Interviewer: The target is a MurR/RpiR family transcriptional regulator from Mesorhizobium.

Target sequence: MKSLGLKDKPKSLHEIKTAIAKREVRLSPALEKVARQALERPEIVAFESAAEIANRCSVSTTALTRLARCFGFSTFREMKKVFQDNLRSGSARFATQAPKIVRSVQPG

Starting binder sequence: SEEEEEKVVEEIKKALRRIARVKRRIREAGRESELVEEIKEILYKGSRISERIVRDKDMDPEEKKESLEVLLDALLNILEKLEAELEA

A model of the two together, with the target as the first chain:
Amino acid sequence: MKSLGLKDKPKSLHEIKTAIAKREVRLSPALEKVARQALERPEIVAFESAAEIANRCSVSTTALTRLARCFGFSTFREMKKVFQDNLRSGSARFATQAPKIVRSVQPG
Amino acid sequence: SEEEEEKVVEEIKKALRRIARVKRRIREAGRESELVEEIKEILYKGSRISERIVRDKDMDPEEKKESLEVLLDALLNILEKLEAELEA
């Protein structure tokens, strides 16, 4: 991939979401659906194999690789690390949808 | 390696036991039942996620170790916040 569109690959889930919203990446309808599913349940991406994630999304593992490359990652495993880093900081979300313990990452 | 993976699993078990002890202290202090229920979910799902990763036949050993380390880091972060909350 050339750096003419996205200057740097995303470092956070926020940057991935922003890239989609600002049309900084072009995703097919199928890939956009996969990206949205991943962003809704990042714990699945963080903790499950590419094969299991593909099965949940009704796509091939090749589709996951294509998705990752749309954002400038070389492999899906590289993209997976961004989801994993997100979970390290927001931790209790793997267990609940609106965790009280880690809900407030902002003052107050 | 399998030895490194097993070491991370043991650390996860230790973290879960520490979180369970904090849950008991919170309950004994008469604090919010909603917090106790959230901790129960953390314990249940933490254990289940660990078991799922260990049994995943499509992950290589390095990916299993990395995924288990993410879970461990998340649990230790939760534990730190719970312990700080009890002391406040």

Designer: All structures and binding effects here are predicted, not measured.

Interviewer: The first mutant has I42W and L71Y. Binder Ile42, in helix 2, rests against target Ala92 and Ala95, and Leu71, in helix 3, against target Phe47. Is it predicted to lose affinity?

Designer: Yes, a great deal. No reliable bound arrangement emerges. The larger aromatic rings may not fit, though either change could be responsible.

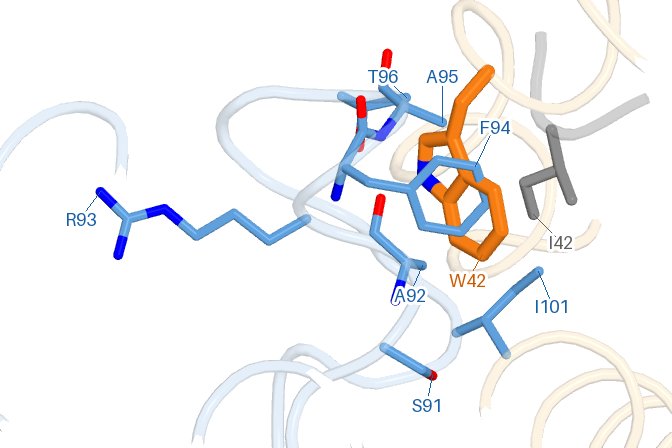
I42W laid onto the starting pose near target Ala92 and Ala95, with the old side chain gray, the new one orange and target residues blue. Each close-up shows one of several predicted models, with close polar atoms joined by dashes; the text follows the consensus of the predictions, so the two can differ.

Interviewer: Take I53L, E63L and E66D. Binder Ile53 touches target Phe47, while Glu63 and Glu66 form salt bridges with target Lys80 and Arg77, respectively. Does the modelled mutant hold on as well as before?

Designer: No, far less well, and its placement is uncertain. Removing one acid and shortening another may undermine pairing with that basic patch. The starting design remains the baseline.

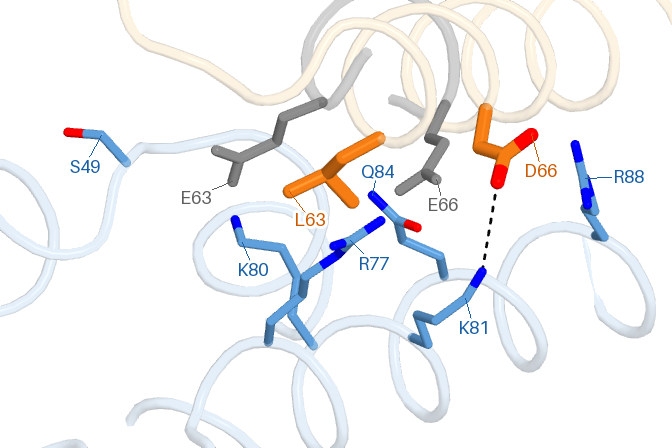
E63L and E66D near target Arg77 and Lys80.

Interviewer: In what direction would E66V and L71Q move predicted binding? They replace the binder's partners for target Arg77 and Phe47.

Designer: Sharply downward. Val66 only grazes target Gln84, and the binder shifts, losing its Leu35 contact with target Ile101. Gln71 still meets Phe47, but a polar amide probably suits that ring less than leucine does.

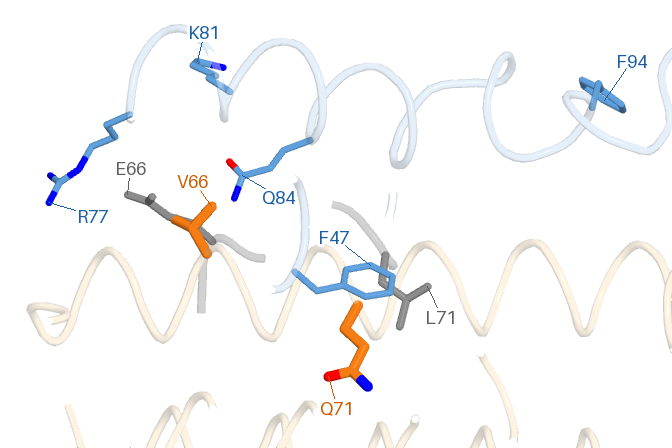
E66V and L71Q near target Phe47, Arg77 and Gln84.

Interviewer: What do A74V and A88Q do to computed affinity? Binder Ala74, in helix 3, brushes target Leu87 and Arg88, and terminal Ala88 has no lasting contact.

Designer: They raise it, and this mutant becomes the baseline. Val74 nestles against target Leu87 and Phe94, while Gln88 stays free. Valine plausibly fills a hydrophobic gap, although it isn't tested alone.

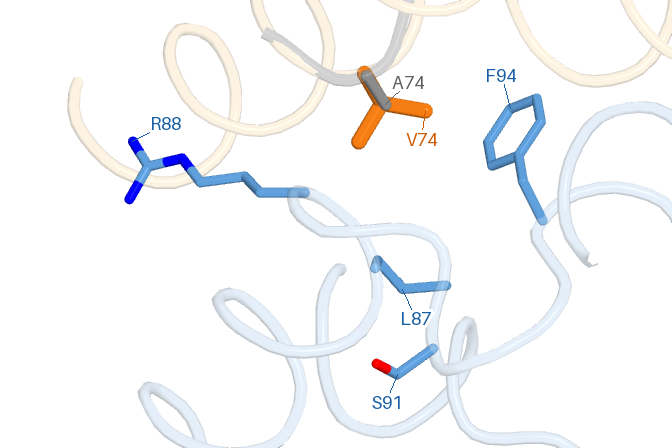
A74V among target Leu87, Arg88, Ser91 and Phe94.

Interviewer: What would you expect from E38Q and L71H? Binder Glu38, in helix 2, hydrogen-bonds to the backbone of target Ile101, and Leu71 now touches target Phe47 and Phe94.

Designer: Probably weaker binding, so the baseline stays. The binder moves, Gln38 merely skims target Val102, and His71 keeps Phe47 but not Phe94. Histidine may be too polar for that aromatic surface.

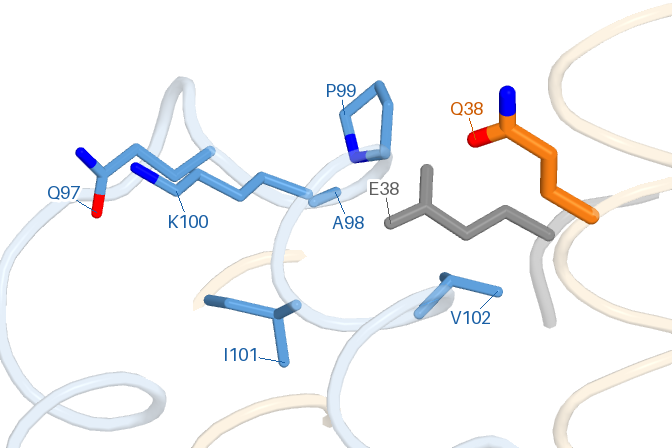
E38Q near target Ile101 and Val102.

Interviewer: Does a mutant with R52K and E85I lose predicted affinity? Binder Arg52, in helix 2, pairs with target Glu48 and Glu52, close to target Arg56. Binder Glu85 has no regular partner.

Designer: No, affinity is roughly preserved. Lys52 keeps the same pairings, as its positive charge would suggest, and Ile85 finds no partner. Neither change is kept.

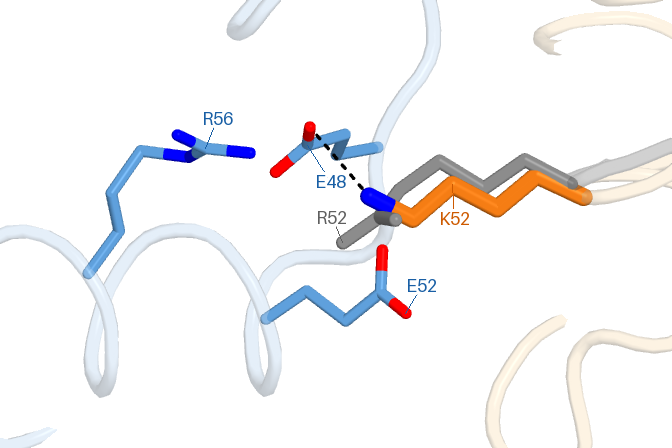
R52K beside target Glu48, Glu52 and Arg56.

Interviewer: Consider E41H, K45T and G46F in helix 2. Binder Glu41 contacts target Ala95 and Thr96, Lys45 pairs with target Glu43 and touches Phe94, and Gly46 grazes that same ring. Does the modelled grip hold up?

Designer: No, it weakens. His41 and Thr45 instead lie near target Val102 and Val105, respectively, and Phe46 engages nothing consistently. Losing the salt bridge and the backbone hydrogen bonds to target Phe94 and Thr96 may be the cost.

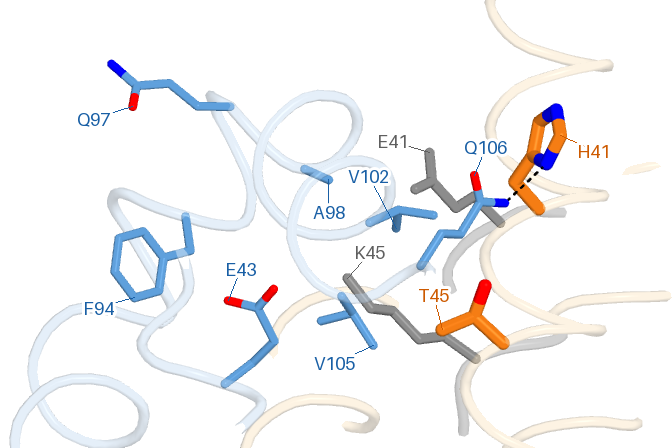
K45T and E41H with target Glu43, Phe94, Val102 and Val105.

Interviewer: Which way would R52K with V70D move predicted binding? Binder Arg52 pairs with the target's acids, and Val70, in helix 3, sits against target Phe47, Gln84 and Arg88.

Designer: Far downward, with no dependable pose. R52K is tolerated in the earlier mutant, so suspicion falls on Asp70. Burying a charge against Phe47 is probably costly, even with an arginine nearby.

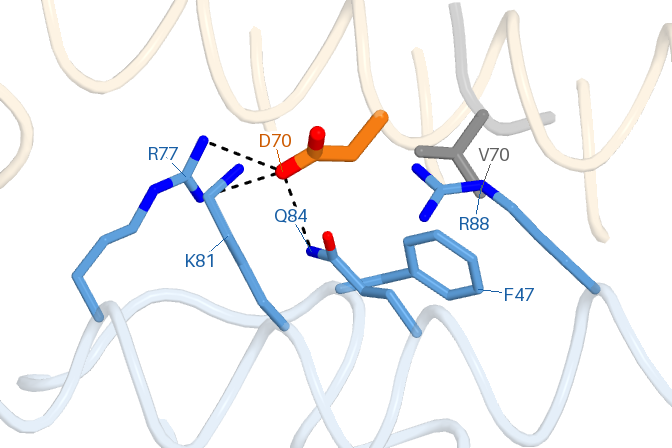
V70D near target Phe47, Gln84 and Arg88.

Interviewer: What do E32Q and K81Q do to computed affinity? Binder Glu32, in a loop, pairs with target Lys100, and Lys81, in helix 3, leans on target Val105.

Designer: They reduce it. Gln32 loses the salt bridge, and the binder repositions, with Gln81 meeting target Phe94 and Ala95. Those gains apparently don't offset the losses, which include binder Glu41's contacts.

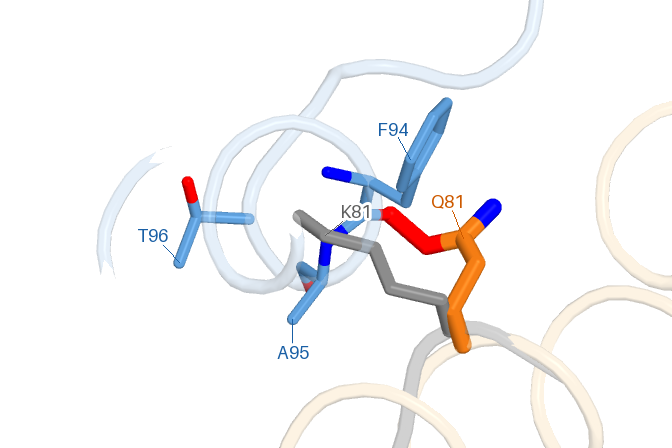
K81Q near target Phe94 and Ala95, with the old binder laid onto the new pose.

Interviewer: What do you expect of E38P and E66Q? These replace the binder's glutamates that meet target Ile101 and Arg77.

Designer: Probably little effect on binding, and the baseline stands. Pro38 rests on target Pro99, while Gln66 stays faintly in touch with Arg77. So the salt bridge from position 66 looks dispensable, at least in this combination.

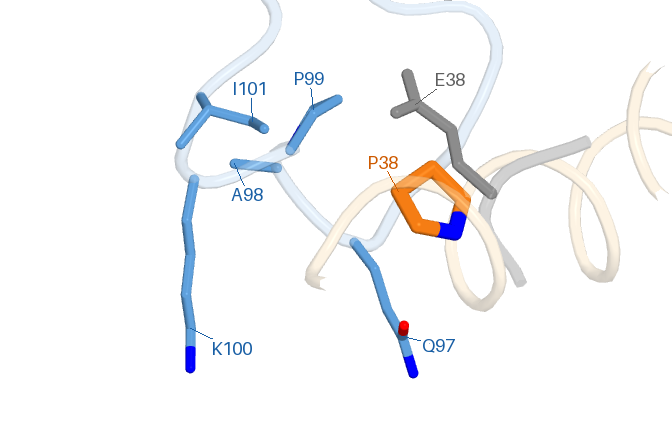
E38P near target Pro99 and Ile101.

Interviewer: Is affinity predicted to fall with E38L and E41M? The binder's original glutamates hydrogen-bond to the target backbone at Ile101 and Thr96.

Designer: No, it's about the same, so neither is adopted. Met41 keeps contact with target Ala95, and Leu38 just reaches it. Those hydrogen bonds may be worth little, since water can satisfy exposed backbone too.

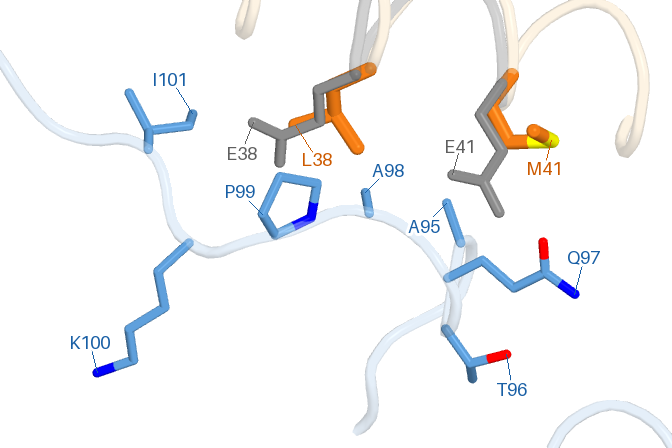
E41M and E38L near target Ala95, Thr96 and Ile101.

Interviewer: Now E38F, I53V and E85V. Binder Glu38 meets target Ile101, Ile53 meets target Phe47, and Glu85 is unengaged. Does the modelled mutant hold on as well?

Designer: Yes, and even better, making it the new baseline. Phe38 lies against target Ala98 and Pro99, Val85 against target Ile101 and Val102, and Val53 keeps Phe47. Replacing acids with hydrophobic groups plausibly suits this nonpolar stretch, but no single change can take the credit.

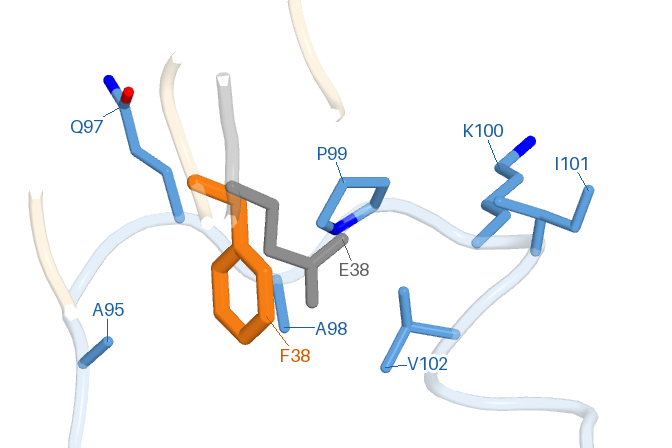
E38F beside target Ala98 and Pro99.

Interviewer: Where would F38Y, L71F and V85L move predicted binding? Binder Phe38 and Val85 have the contacts you just described, and Leu71 touches target Phe47 and Phe94.

Designer: Steeply downward. The binder settles differently, with Tyr38 brushing target Leu87, Leu85 disengaged and Phe71 retaining only Phe47. All the replacements are larger, so crowding is a possible cause.

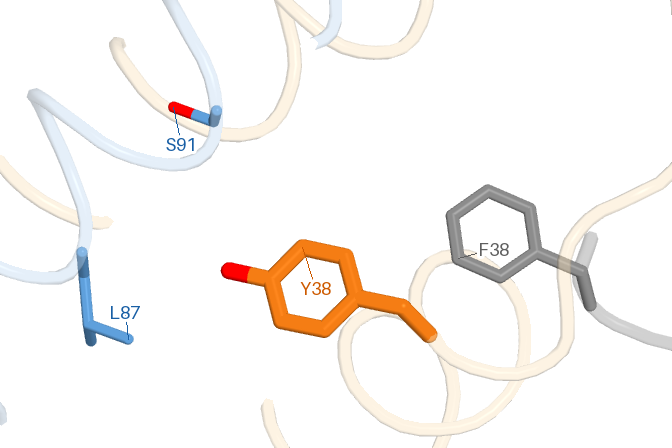
F38Y near target Leu87 and Ser91, with the old binder laid onto the new pose.

Interviewer: What do S67A and K81G, both in helix 3, do to computed affinity? Binder Ser67 hydrogen-bonds to target Gln84, and Lys81 lies along target Val102 and Val105.

Designer: They raise it, and this becomes the baseline. Ala67 lightly touches target Ala46, Phe47 and Gln84, and Gly81 target Phe94, Ala95 and Ala98. The binder shifts, bringing its Phe38 onto target Phe94 and its Asn77 into a hydrogen bond with target Ser91. Smaller residues may allow a closer fit.

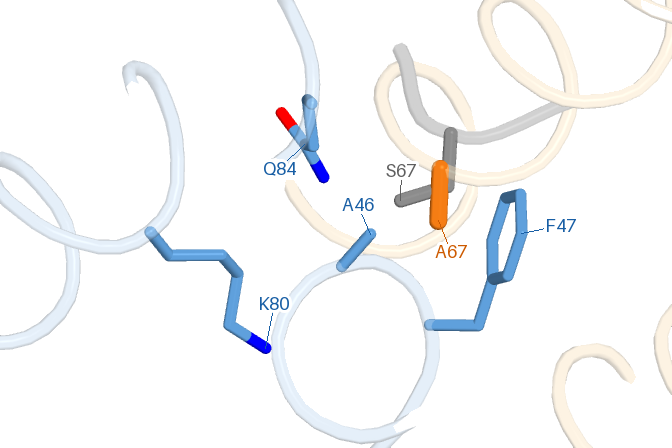
S67A near target Ala46, Phe47 and Gln84.

Interviewer: What would you expect from E62D, E69D and Q88M? Binder Glu62 and Glu69, in helix 3, skim target Arg77 and Arg88, respectively, and Gln88 now touches target Pro99.

Designer: Probably no real difference in binding, so the baseline holds. The aspartates keep the charge and the faint contacts. Met88 also reaches target Arg103, but a contact from a flexible chain end may add little.

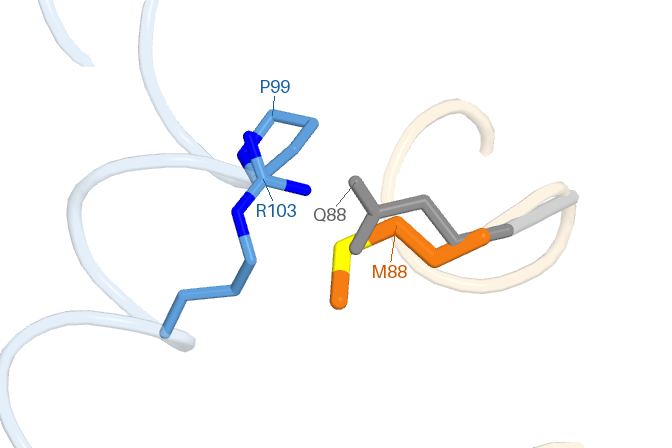
Q88M near target Pro99 and Arg103.

Interviewer: Do R52S and L82F cost predicted affinity? Binder Arg52 bridges to target Glu48 and Glu52, and Leu82, in helix 3, contacts target Phe94.

Designer: No, it's largely preserved, though neither change is carried forward. Ser52 gives up the salt bridges, and Phe82 keeps Phe94 while binder Phe38 loses it. Repulsion from target Arg56 may partly cancel the benefit of a positive charge at 52.

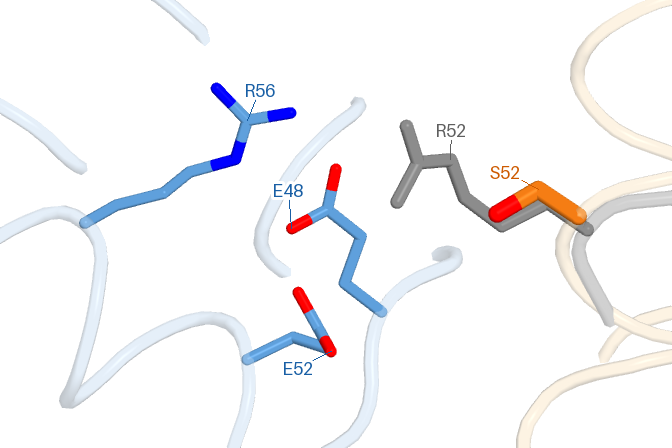
R52S near target Glu48, Glu52 and Arg56.

Interviewer: With M59A and E69K, does the modelled binder hold on as before? Its Met59, in the loop between helices 2 and 3, rests on target Glu48 and Ser49, and its Glu69 grazes target Arg88.

Designer: No, much less well. Ala59 retains only a faint touch on Ser49, and binder Asp58 loses target Ala51. Lys69 puts a positive charge near target Arg88, against which binder Asp73 no longer nestles. Lost loop packing, repulsion or both could be responsible.

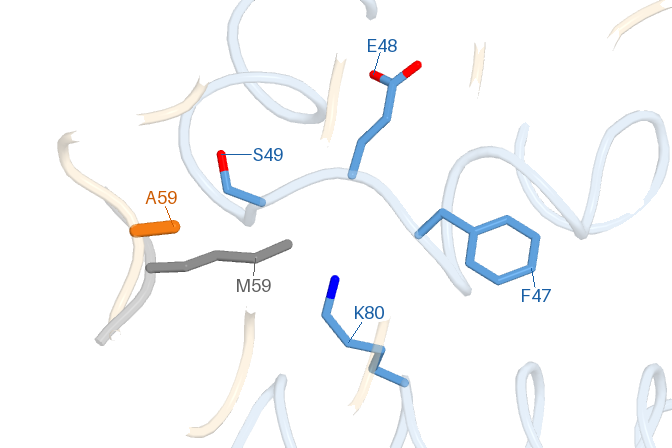
M59A near target Glu48 and Ser49.

Interviewer: In what direction would E62G, E69W and Q88M move predicted binding? The binder's glutamates skim target Arg77 and Arg88, and its Gln88 meets target Pro99.

Designer: Neither way; it stays about level. Gly62 and Trp69 remain marginal contacts, and Met88 again adds target Arg103. Neither acid seems necessary, so the previous mutant probably suffers from something other than simply losing Glu69.

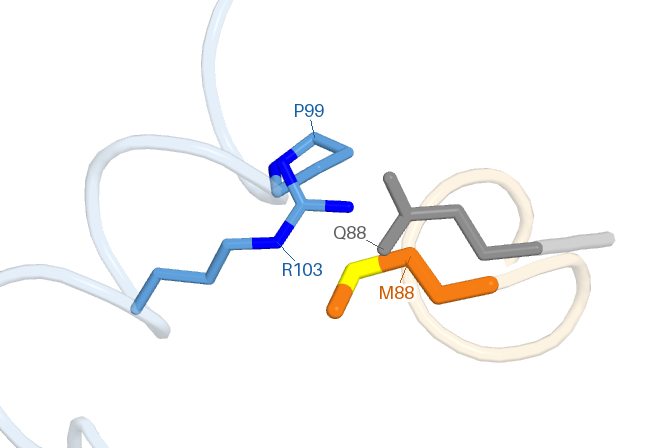
Q88M beside target Pro99 and Arg103.

Interviewer: Which design is best overall?

Designer: The baseline reached with S67A and K81G, which also carries E38F, I53V, A74V, E85V and A88Q. It has a confidently modelled interface and is predicted to bind far better than the start.

Final sequence: SEEEEEKVVEEIKKALRRIARVKRRIREAGRESELVEFIKEILYKGSRISERVVRDKDMDPEEKKEALEVLLDVLLNILEGLEAVLEQ

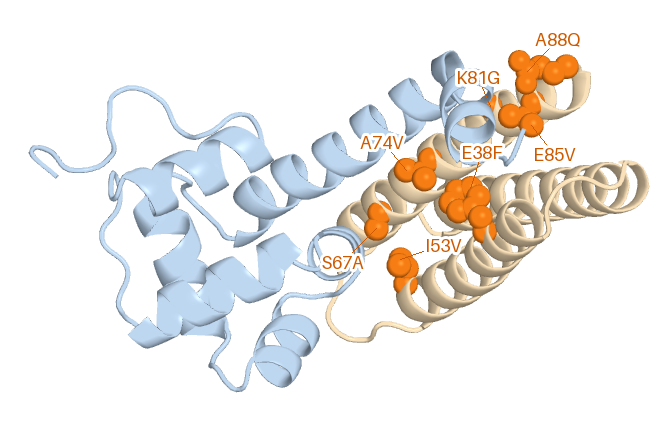
The final complex, with the target pale blue, the binder pale orange and side chains that differ from the start as orange spheres.

Interviewer: What does this target want from a binder?

Designer: The predictions favor hydrophobic coverage of its exposed phenylalanines. Binder Ile49, Val53, Val70 and Leu71 gather around target Phe47, and binder Phe38, Ile78 and Leu82 around target Phe94. Valine at binder 74 suits target Leu87, and valine at 85 suits target Ala98, Pro99 and Val102. Small residues at 67 and 81 are favored as a pair.

Around that core, the best model pairs binder Asp60, Glu63, Glu66 and Asp73 with target Arg77, Lys80 and Arg88, and keeps binder Met59 against target Glu48 and Ser49. Binder positions 52, 62 and 88 look forgiving.

The predictions argue most directly against a charge at binder 70. They also discourage polar or aromatic replacements for Leu71, tryptophan at 42, and trimming Met59 while placing lysine at 69, though each of these warnings comes from mutants with several changes.